The target is a PilZ domain-containing protein from Alphaproteobacteria: MIWNYVREQKPRATNRRRYRRHTVAQMRAEIDQTKARIQDISEASVRVIGAPSWLVPGQGIAMRLIFPTPKKEIRIPIYGQVLRRSEIGLIVIYSRPLDHWSISFKTLIDAGHNLVSA

The starting design is a helical minibinder of 84 residues: DEDEDEDEKEELVDRLMREQERARDRLQERFKKELGFSHPGDPAARAILRDDPNSPRARAIRAFLRLNNRMVRRFYLLFVAILQ

This is the structural model for those sequences.
């Protein structure tokens, strides 16, 4: 019953804005039981290296972004859609996972950059 | 208490992610049985979408992508509900 009332939601429009892309060491994407490497990420898209081969453009994906922080790994579930698969990785556009994502995203990215500042 | 509750929620999400993987496998088996491709990214399926986009087979391939996306979206909503 609950499944019949859930509206399908696609990531849209946010990928057309130009957001800064960040590279954070050891950032990963958990897809099914695979922890694939994130090459870079923005507020609205992520580039994944080593993602499962069955993922193709137009396909929806529920996955977790794994942000390394000094305290612990922060795992954020996202809903995205594959935009492109290329030799440089799988490009996934994703919807905002939280209210005020721009603020939360910047905080998580900054925390990841501080892990190796010593 | 709060740490134990968070571990239990994460464990439940991990189990549901495994259920999603099994559900995807079942959809891909139906796709293979009905259309003869291993998954929608099969080079032959991609060729049909590129070269014959208005064909019944192209429409069937897109229908399976929509079914997959609906299934995945429903799992995502469960993940969010559990972790909030």
């Amino acid at each position: 019953m609950i499944w019949n009332y859930v509206r399908e939601q696609k990531p849209r429009a946010t990928n057309r804005r130009r957001y800064r892309r960040h590279t954070v060491a050891q950032m990963r994407a958990e897809i099914d039981q695979t922890k694939a490497r994130i090459q870079d990420i923005s507020e609205a898209s992520v580039r994944v290296i080593g993602a499962p081969s069955w993922l193709v453009p137009g396909q929806g994906i529920a996955m977790r972004l794994i942000f390394p922080t000094p305290k612990k790994e922060i795992r954020i579930p996202i809903y995205g859609q594959v935009l492109r698969r290329s030799e440089i990785g799988l490009i996934v556009i994703y919807s905002r996972p939280l209210d005020h994502w721009s603020i939360s995203f910047k905080t998580l990215i900054d925390a990841g950059h501080n892990l190796v500042s010593a | 208490d709060e740490d134990e509750d968070e571990d239990e929620k994460e464990e439940l999400v991990d189990r549901l992610m495994r259920e999603q993987e099994r559900a995807r496998d079942r959809l891909q088996e139906r796709f293979k049985k009905e259309l003869g491709f291993s998954h929608p990214g099969d080079p032959a399926a991609r060729a049909i979408l590129r070269d014959d986009p208005n064909s019944p087979r192209a429409r069937a391939i897109r229908a399976f992508l929509r079914l997959n996306n609906r299934m995945v979206r429903r799992f995502y909503l469960l993940f969010v509900a559990i972790l909030q």

The site lies mainly on the target's β-strands, around G58 to R64 and R75 to Y79, with loop residues such as D32, Q33 and W54 alongside. The binder's helix 1 supplies mostly charged side chains, while helix 3 lies across the strands. Below, residues belong to the binder unless marked as the target's. All structures and binding effects here are model predictions, not experimental findings.

## Mutant 1

With R18M, R24M and R74I in place, the target is predicted to be engaged far worse than by the running best, still the starting design. The model cannot place this mutant reliably. In helix 1, R18 rests against target Q33, and R24 forms a salt bridge with target D32 while leaning on target W54. Methionine cannot supply that charge, a plausible cost, though the changes at 18 and 74 may also matter.

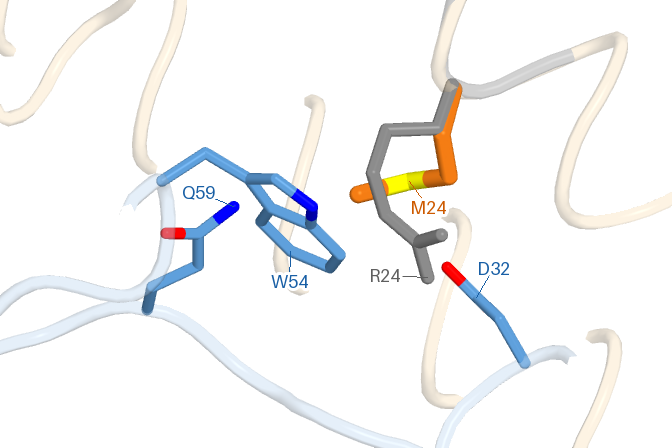
R24M overlaid on the earlier pose near target D32, W54 and Q59, with the old side chain gray, the new one orange and target residues blue. Each close-up shows one of several predicted models, with close polar atoms joined by dashes; a bond that most other predictions lack is treated as absent in the text.

## Mutant 2

Here R74L is examined alone. Predicted binding is diminished by it. Neither arginine nor leucine makes a lasting contact with the target from this helix 3 position, so the contacts leave the loss unexplained.

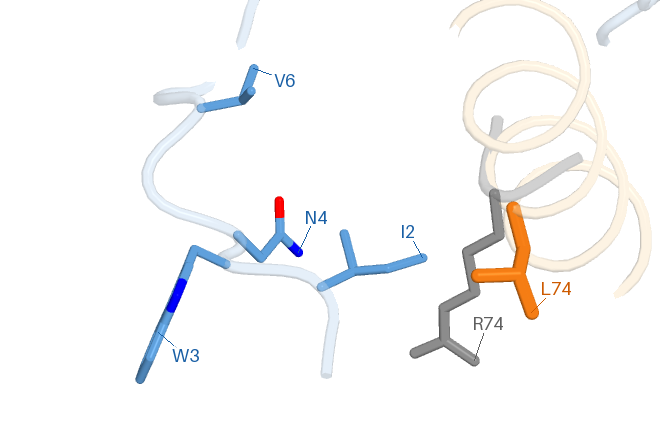
R74L with target I2, W3, N4 and V6.

## Mutant 3

Following G41D, L65R and R74D, the target is expected to be bound far worse than by the running best. No trustworthy complex emerges. Loop residue G41 only grazes target V56, L65 in helix 3 lies against target Q59, and R74 has no regular partner. Charges beside an uncharged patch may be costly to bury, but the substitutions cannot be separated.

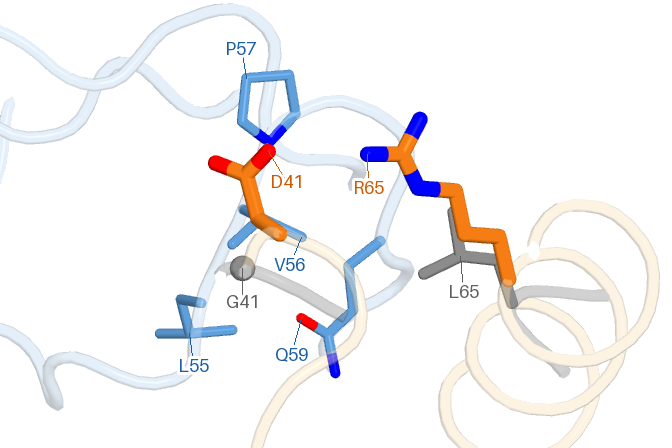
L65R and G41D overlaid on the earlier pose near target L55, V56, P57 and Q59.

## Mutant 4

Next comes R66Y in helix 3, and predicted binding improves over the running best. Neither side chain touches the target consistently, so any benefit is presumably indirect, perhaps through the binder's own fold. R66Y is carried forward.

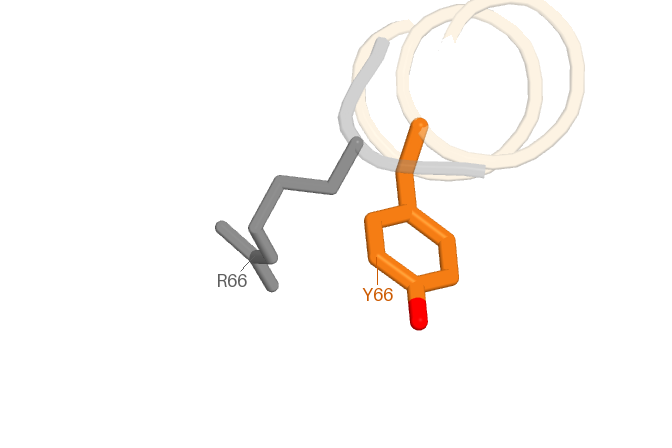
R66Y, with no target residue near enough to draw.

## Mutant 5

In the predictions, E10Q, Q28Y and P40F together appear to boost binding. In helix 1, Q10 trades glutamate's salt bridge with target R64 for hydrogen bonds to that residue and to the backbone of target R75, whose side chain it also touches. An amide can both donate and accept hydrogen bonds, which suits such partners.

Q28 and P40 only skim the surface. The larger Y28 rests on target W54 and hydrogen-bonds to target Q59, while F40, in the loop, covers target V56 and Q59. Elsewhere, E21 gains hydrogen bonding to target Q33 and M17 leaves target E30. The credit belongs to the set, and all three substitutions are kept.

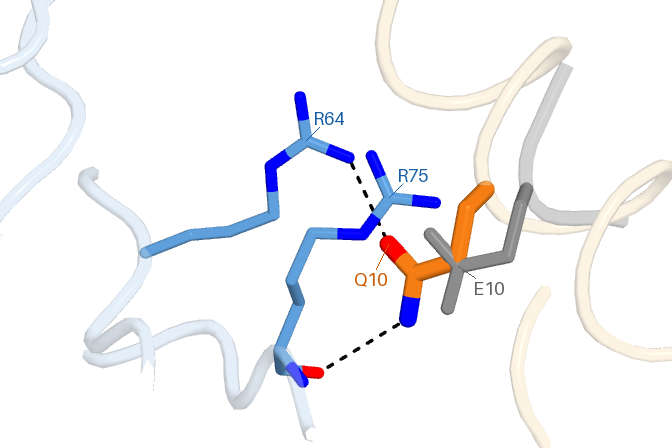
E10Q with target R64 and R75.

## Mutant 6

With L83Q in place, the modelled target is engaged far worse than by the running best. L83, at the end of helix 3, sits against target P77, which glutamine hardly reaches. A proline ring offers a nonpolar surface that probably suits leucine better than an amide. Distant contacts also go, including the salt bridge from D3 to target K72.

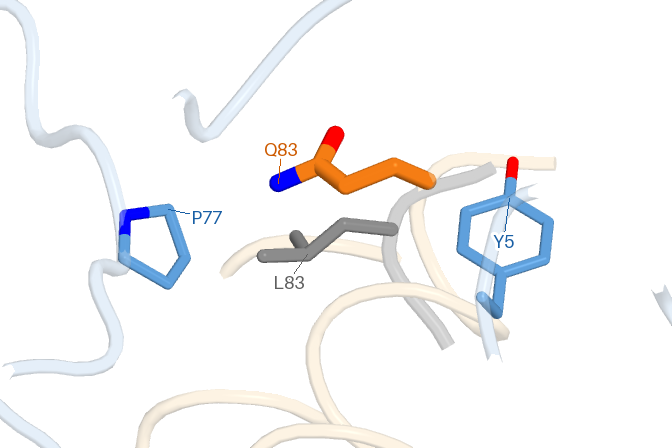
L83Q with target Y5 and P77.

## Mutant 7

Here the substitution is G41E. Predicted binding is sharply diminished by it. Glycine lies just within reach of target W54 and V56. With glutamate the binder shifts, F40 loses target Q59, and E21 loses its hydrogen bond to the backbone of target Q33. The loop may lack room for an acidic side chain or need glycine's flexibility, and either reading fits G41D in mutant 3.

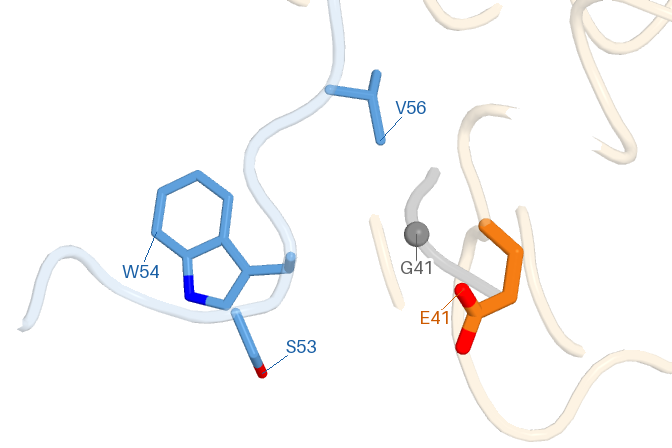
G41E with target S53, W54 and V56.

## Mutant 8

Following D3E, F40H, R46M and Y76I, the target should be bound far worse than by the running best, according to the model, which finds no dependable arrangement. In the running best, D3 pairs with target K72, F40 covers target V56 and Q59, and R46 in helix 2 brushes target V56 and P57. Y76, in helix 3, spans target P77, I78 and Y79. Isoleucine is unlikely to reproduce that broad ring contact, though the blame cannot be assigned.

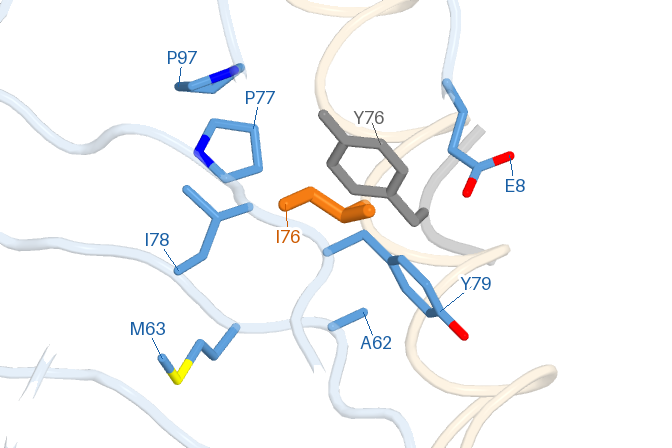
Y76I overlaid on the earlier pose near target P77, I78 and Y79.

## Mutant 9

Next is Q84L, at the binder's C-terminus, and predicted binding deteriorates steeply versus the running best. Neither residue holds on to the target. Yet D3 loses target K72, Q10 loses its backbone bond with target R75, and V13 leaves target R64. The local contacts do not explain these distant effects.

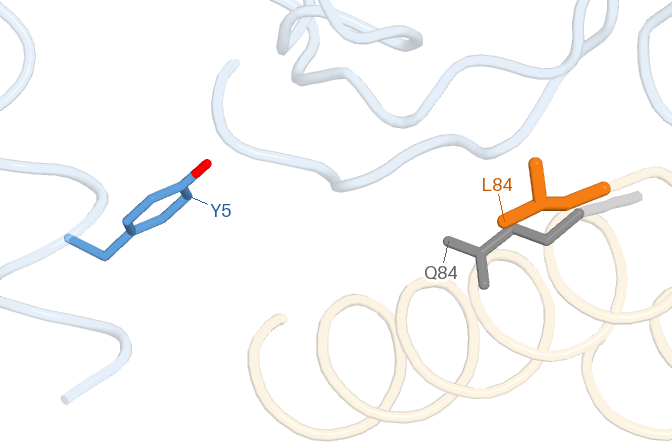
Q84L with target Y5.

## Mutant 10

As modelled, D14W, F79L and Q84H appear to compromise binding severely. In helix 1, W14 gives up aspartate's salt bridge with target R64 and only grazes target Q33. Removing the acid from beside target E30 evidently does not rescue the set. In helix 3, L79 loses phenylalanine's hold on target A62 and P77, although F75 now reaches target A62. Position 84 stays out of contact, and D3 and Q10 again lose interactions.

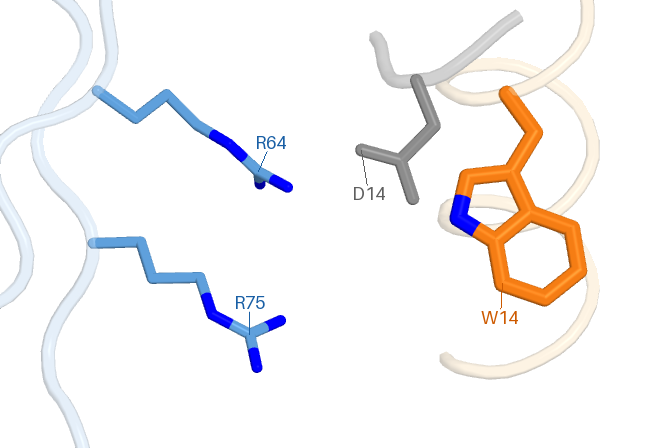
D14W with target R64 and R75.

## Mutant 11

With Q20M, D52A, N68H and F79M in place, the target is predicted to be engaged better than by the running best. In helix 1, M20 settles against target A62, a small nonpolar residue that glutamine only brushes. In helix 3, H68 keeps asparagine's contact with target Q59 and adds a hydrogen bond to it.

M79 retains target P77 but gives up target A62, so the two methionines may share the surface that phenylalanine covered. Loop position 52 has no partner before or after, and F40 loses target V56. All four substitutions are carried forward, with their separate contributions unknown.

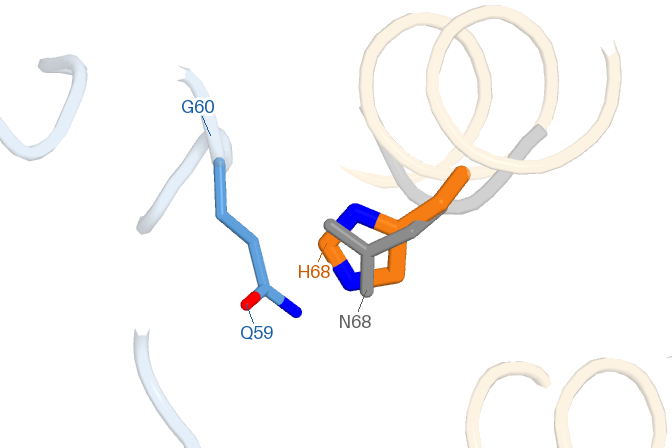
N68H with target Q59 and G60.

## Mutant 12

Here H39I, in the loop, is examined. Computed binding is diminished by it. Histidine lies against target W54, whereas isoleucine makes only glancing contact, suggesting that a flat ring suits the tryptophan better than a branched chain. F40 and M17 also lose contacts, and R46 comes near the similarly charged target R85.

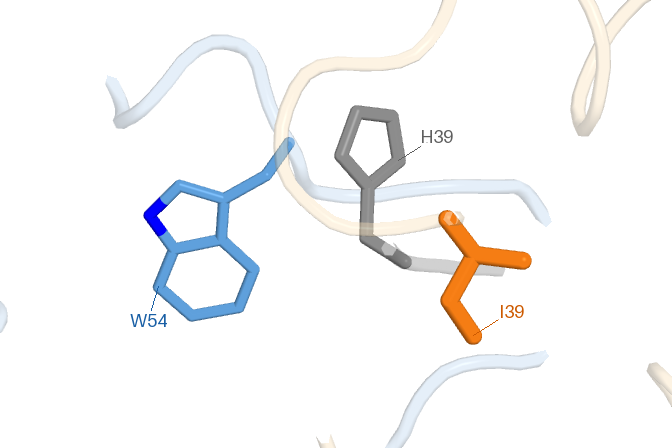
H39I with target W54.

## Mutant 13

Following E21D, N69I, Y76Q and L83R, the target is expected to be bound far worse than by the running best. The mutant has no reliable placement. E21 ordinarily touches target D32, and N69 in helix 3 hydrogen-bonds to the backbone of target G58 and G60, which an isoleucine side chain cannot do. Y76Q and L83R also make the cover over target P77 more polar. Several causes are therefore plausible.

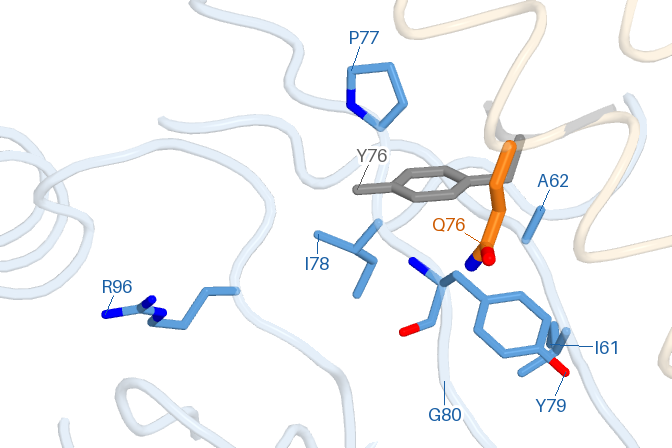
Y76Q overlaid on the earlier pose near target P77, I78 and Y79.

## Mutant 14

This mutant combines R24M, L65F, H68Y and N69M, and predicted binding deteriorates greatly versus the running best. Its position on the target is uncertain. Methionines remove both the charge that pairs with target D32 and the amide that bonds to target G58 and G60, while positions 65 and 68 grow bulkier beside target Q59. The lost polar groups are suspects, but neither is tested alone.

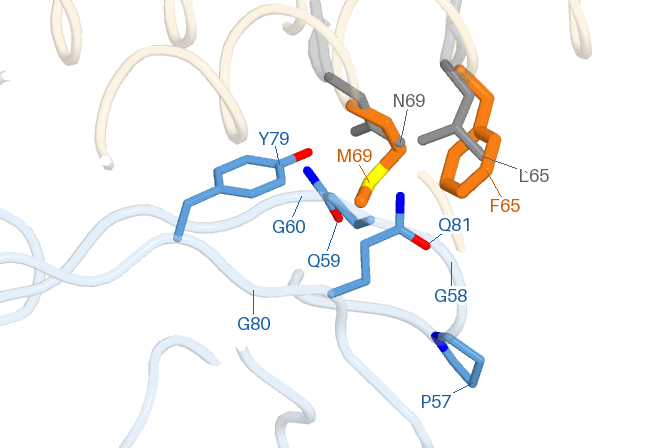
N69M and L65F overlaid on the earlier pose near target G58, Q59 and G60.

## Mutant 15

By the model's account, Y28T, V72S and Y76H appear to compromise binding. T28 reaches neither target W54 nor Q59. In helix 3, V72 fits against target I61, A62 and Y79, a nonpolar patch that the smaller, polar serine only skims. H76 keeps tyrosine's partners, so the other two changes are likelier causes. At the far end, D3 and Q10 lose polar contacts.

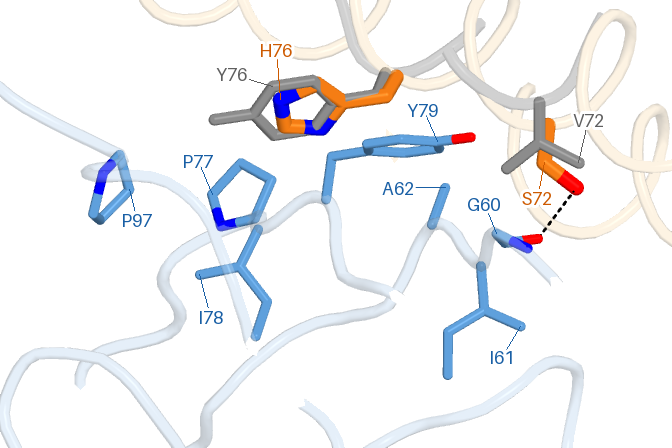
Y76H and V72S with target I61, A62, P77, I78 and Y79.

## Mutant 16

With L65F alone in place, the target is predicted to be engaged about as well as by the running best. Phenylalanine keeps leucine's contacts with target G58 and Q59 and extends to target W3 and V56. The extra contact brings no clear gain, so L65 stays. This also suggests that L65F does not by itself account for mutant 14.

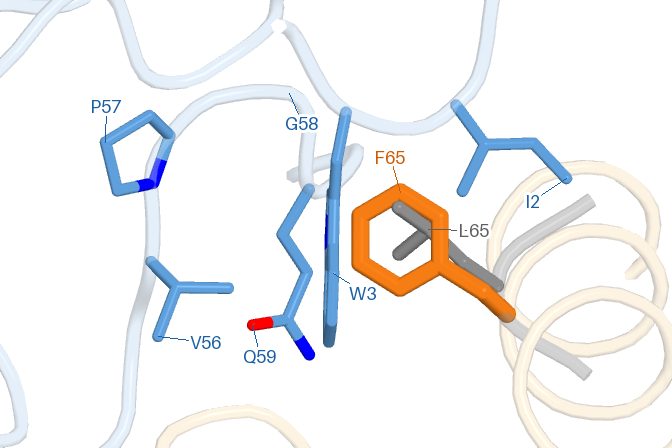
L65F with target W3, V56, G58 and Q59.

## Mutant 17

Here Q10Y, M20K and F40Y are examined together. Predicted binding is diminished by them. Y10 still touches target R75 but lacks glutamine's hydrogen bonds, a likely cost. K20 keeps target A62 and adds a salt bridge with target D32, while Y40 keeps target Q59. The new ion pair does not make up for the losses, which include D3's bridge to target K72.

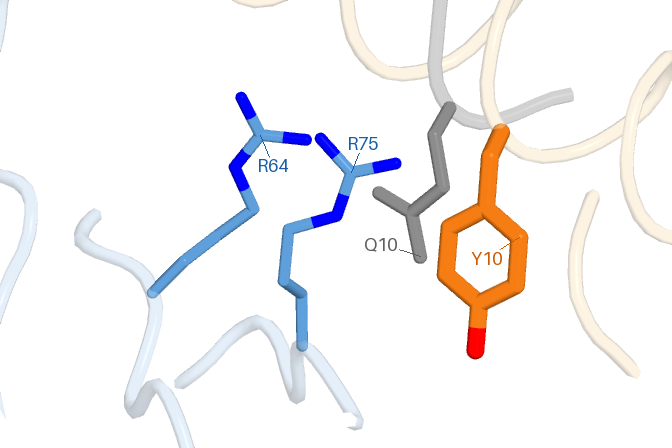
Q10Y with target R64 and R75.

## Mutant 18

Following D3P, R24D and L83F, the target is expected to be bound worse than by the running best. P3 loses the bridge to target K72. D24 loses target D32 and W54, and its charge would tend to repel the former. F83 still lies against target P77. Y28 and F40 each lose a contact, while M17, F40 and Y66 find new ones. The two lost salt bridges are plausible causes.

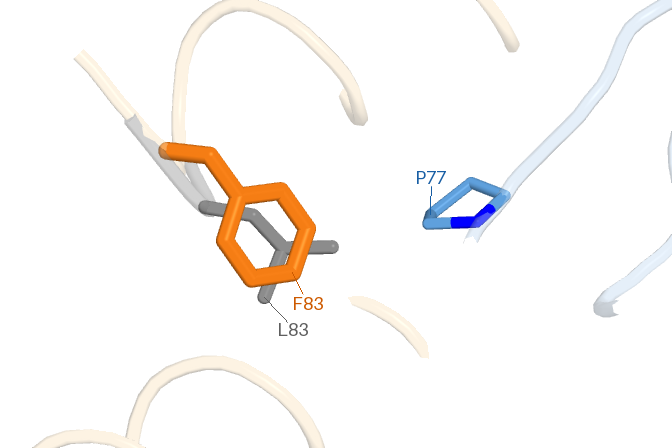
L83F with target P77.

## What this target wants

The best design overall is mutant 11, predicted to bind far better than the start. It carries E10Q, Q20M, Q28Y, P40F, D52A, R66Y, N68H and F79M: DEDEDEDEKQELVDRLMREMERARDRLYERFKKELGFSHFGDPAARAILRDAPNSPRARAIRAFLYLHNRMVRRFYLLMVAILQ

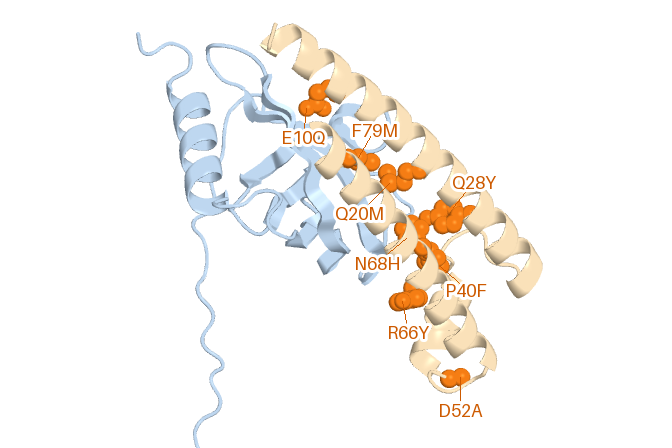
The final complex, with the target pale blue, the binder pale orange and side chains that differ from the start shown as orange spheres.

Over the target's strands, the predictions favor nonpolar cover: M20 and V72 at target A62, a ring at 76 across target P77 to Y79, and M79 and L83 at target P77. Around target W54 and Q59, they favor rings at 28, 39 and 40, with leucine or phenylalanine at 65.

The favored polar groups have specific partners. Q10 hydrogen-bonds to target R64 and R75, H68 to target Q59, and N69 to the backbone of target G58 and G60. D3, D14 and R24 pair with target K72, R64 and D32, respectively. Much of this evidence comes from combined substitutions, so individual preferences remain tentative.

Single substitutions give the clearest guidance. The predictions favor tyrosine over arginine at 66, and argue against glutamate at 41, isoleucine at 39 and glutamine at 83. They also argue against leucine at 74 or 84, even though neither position keeps in contact with the target.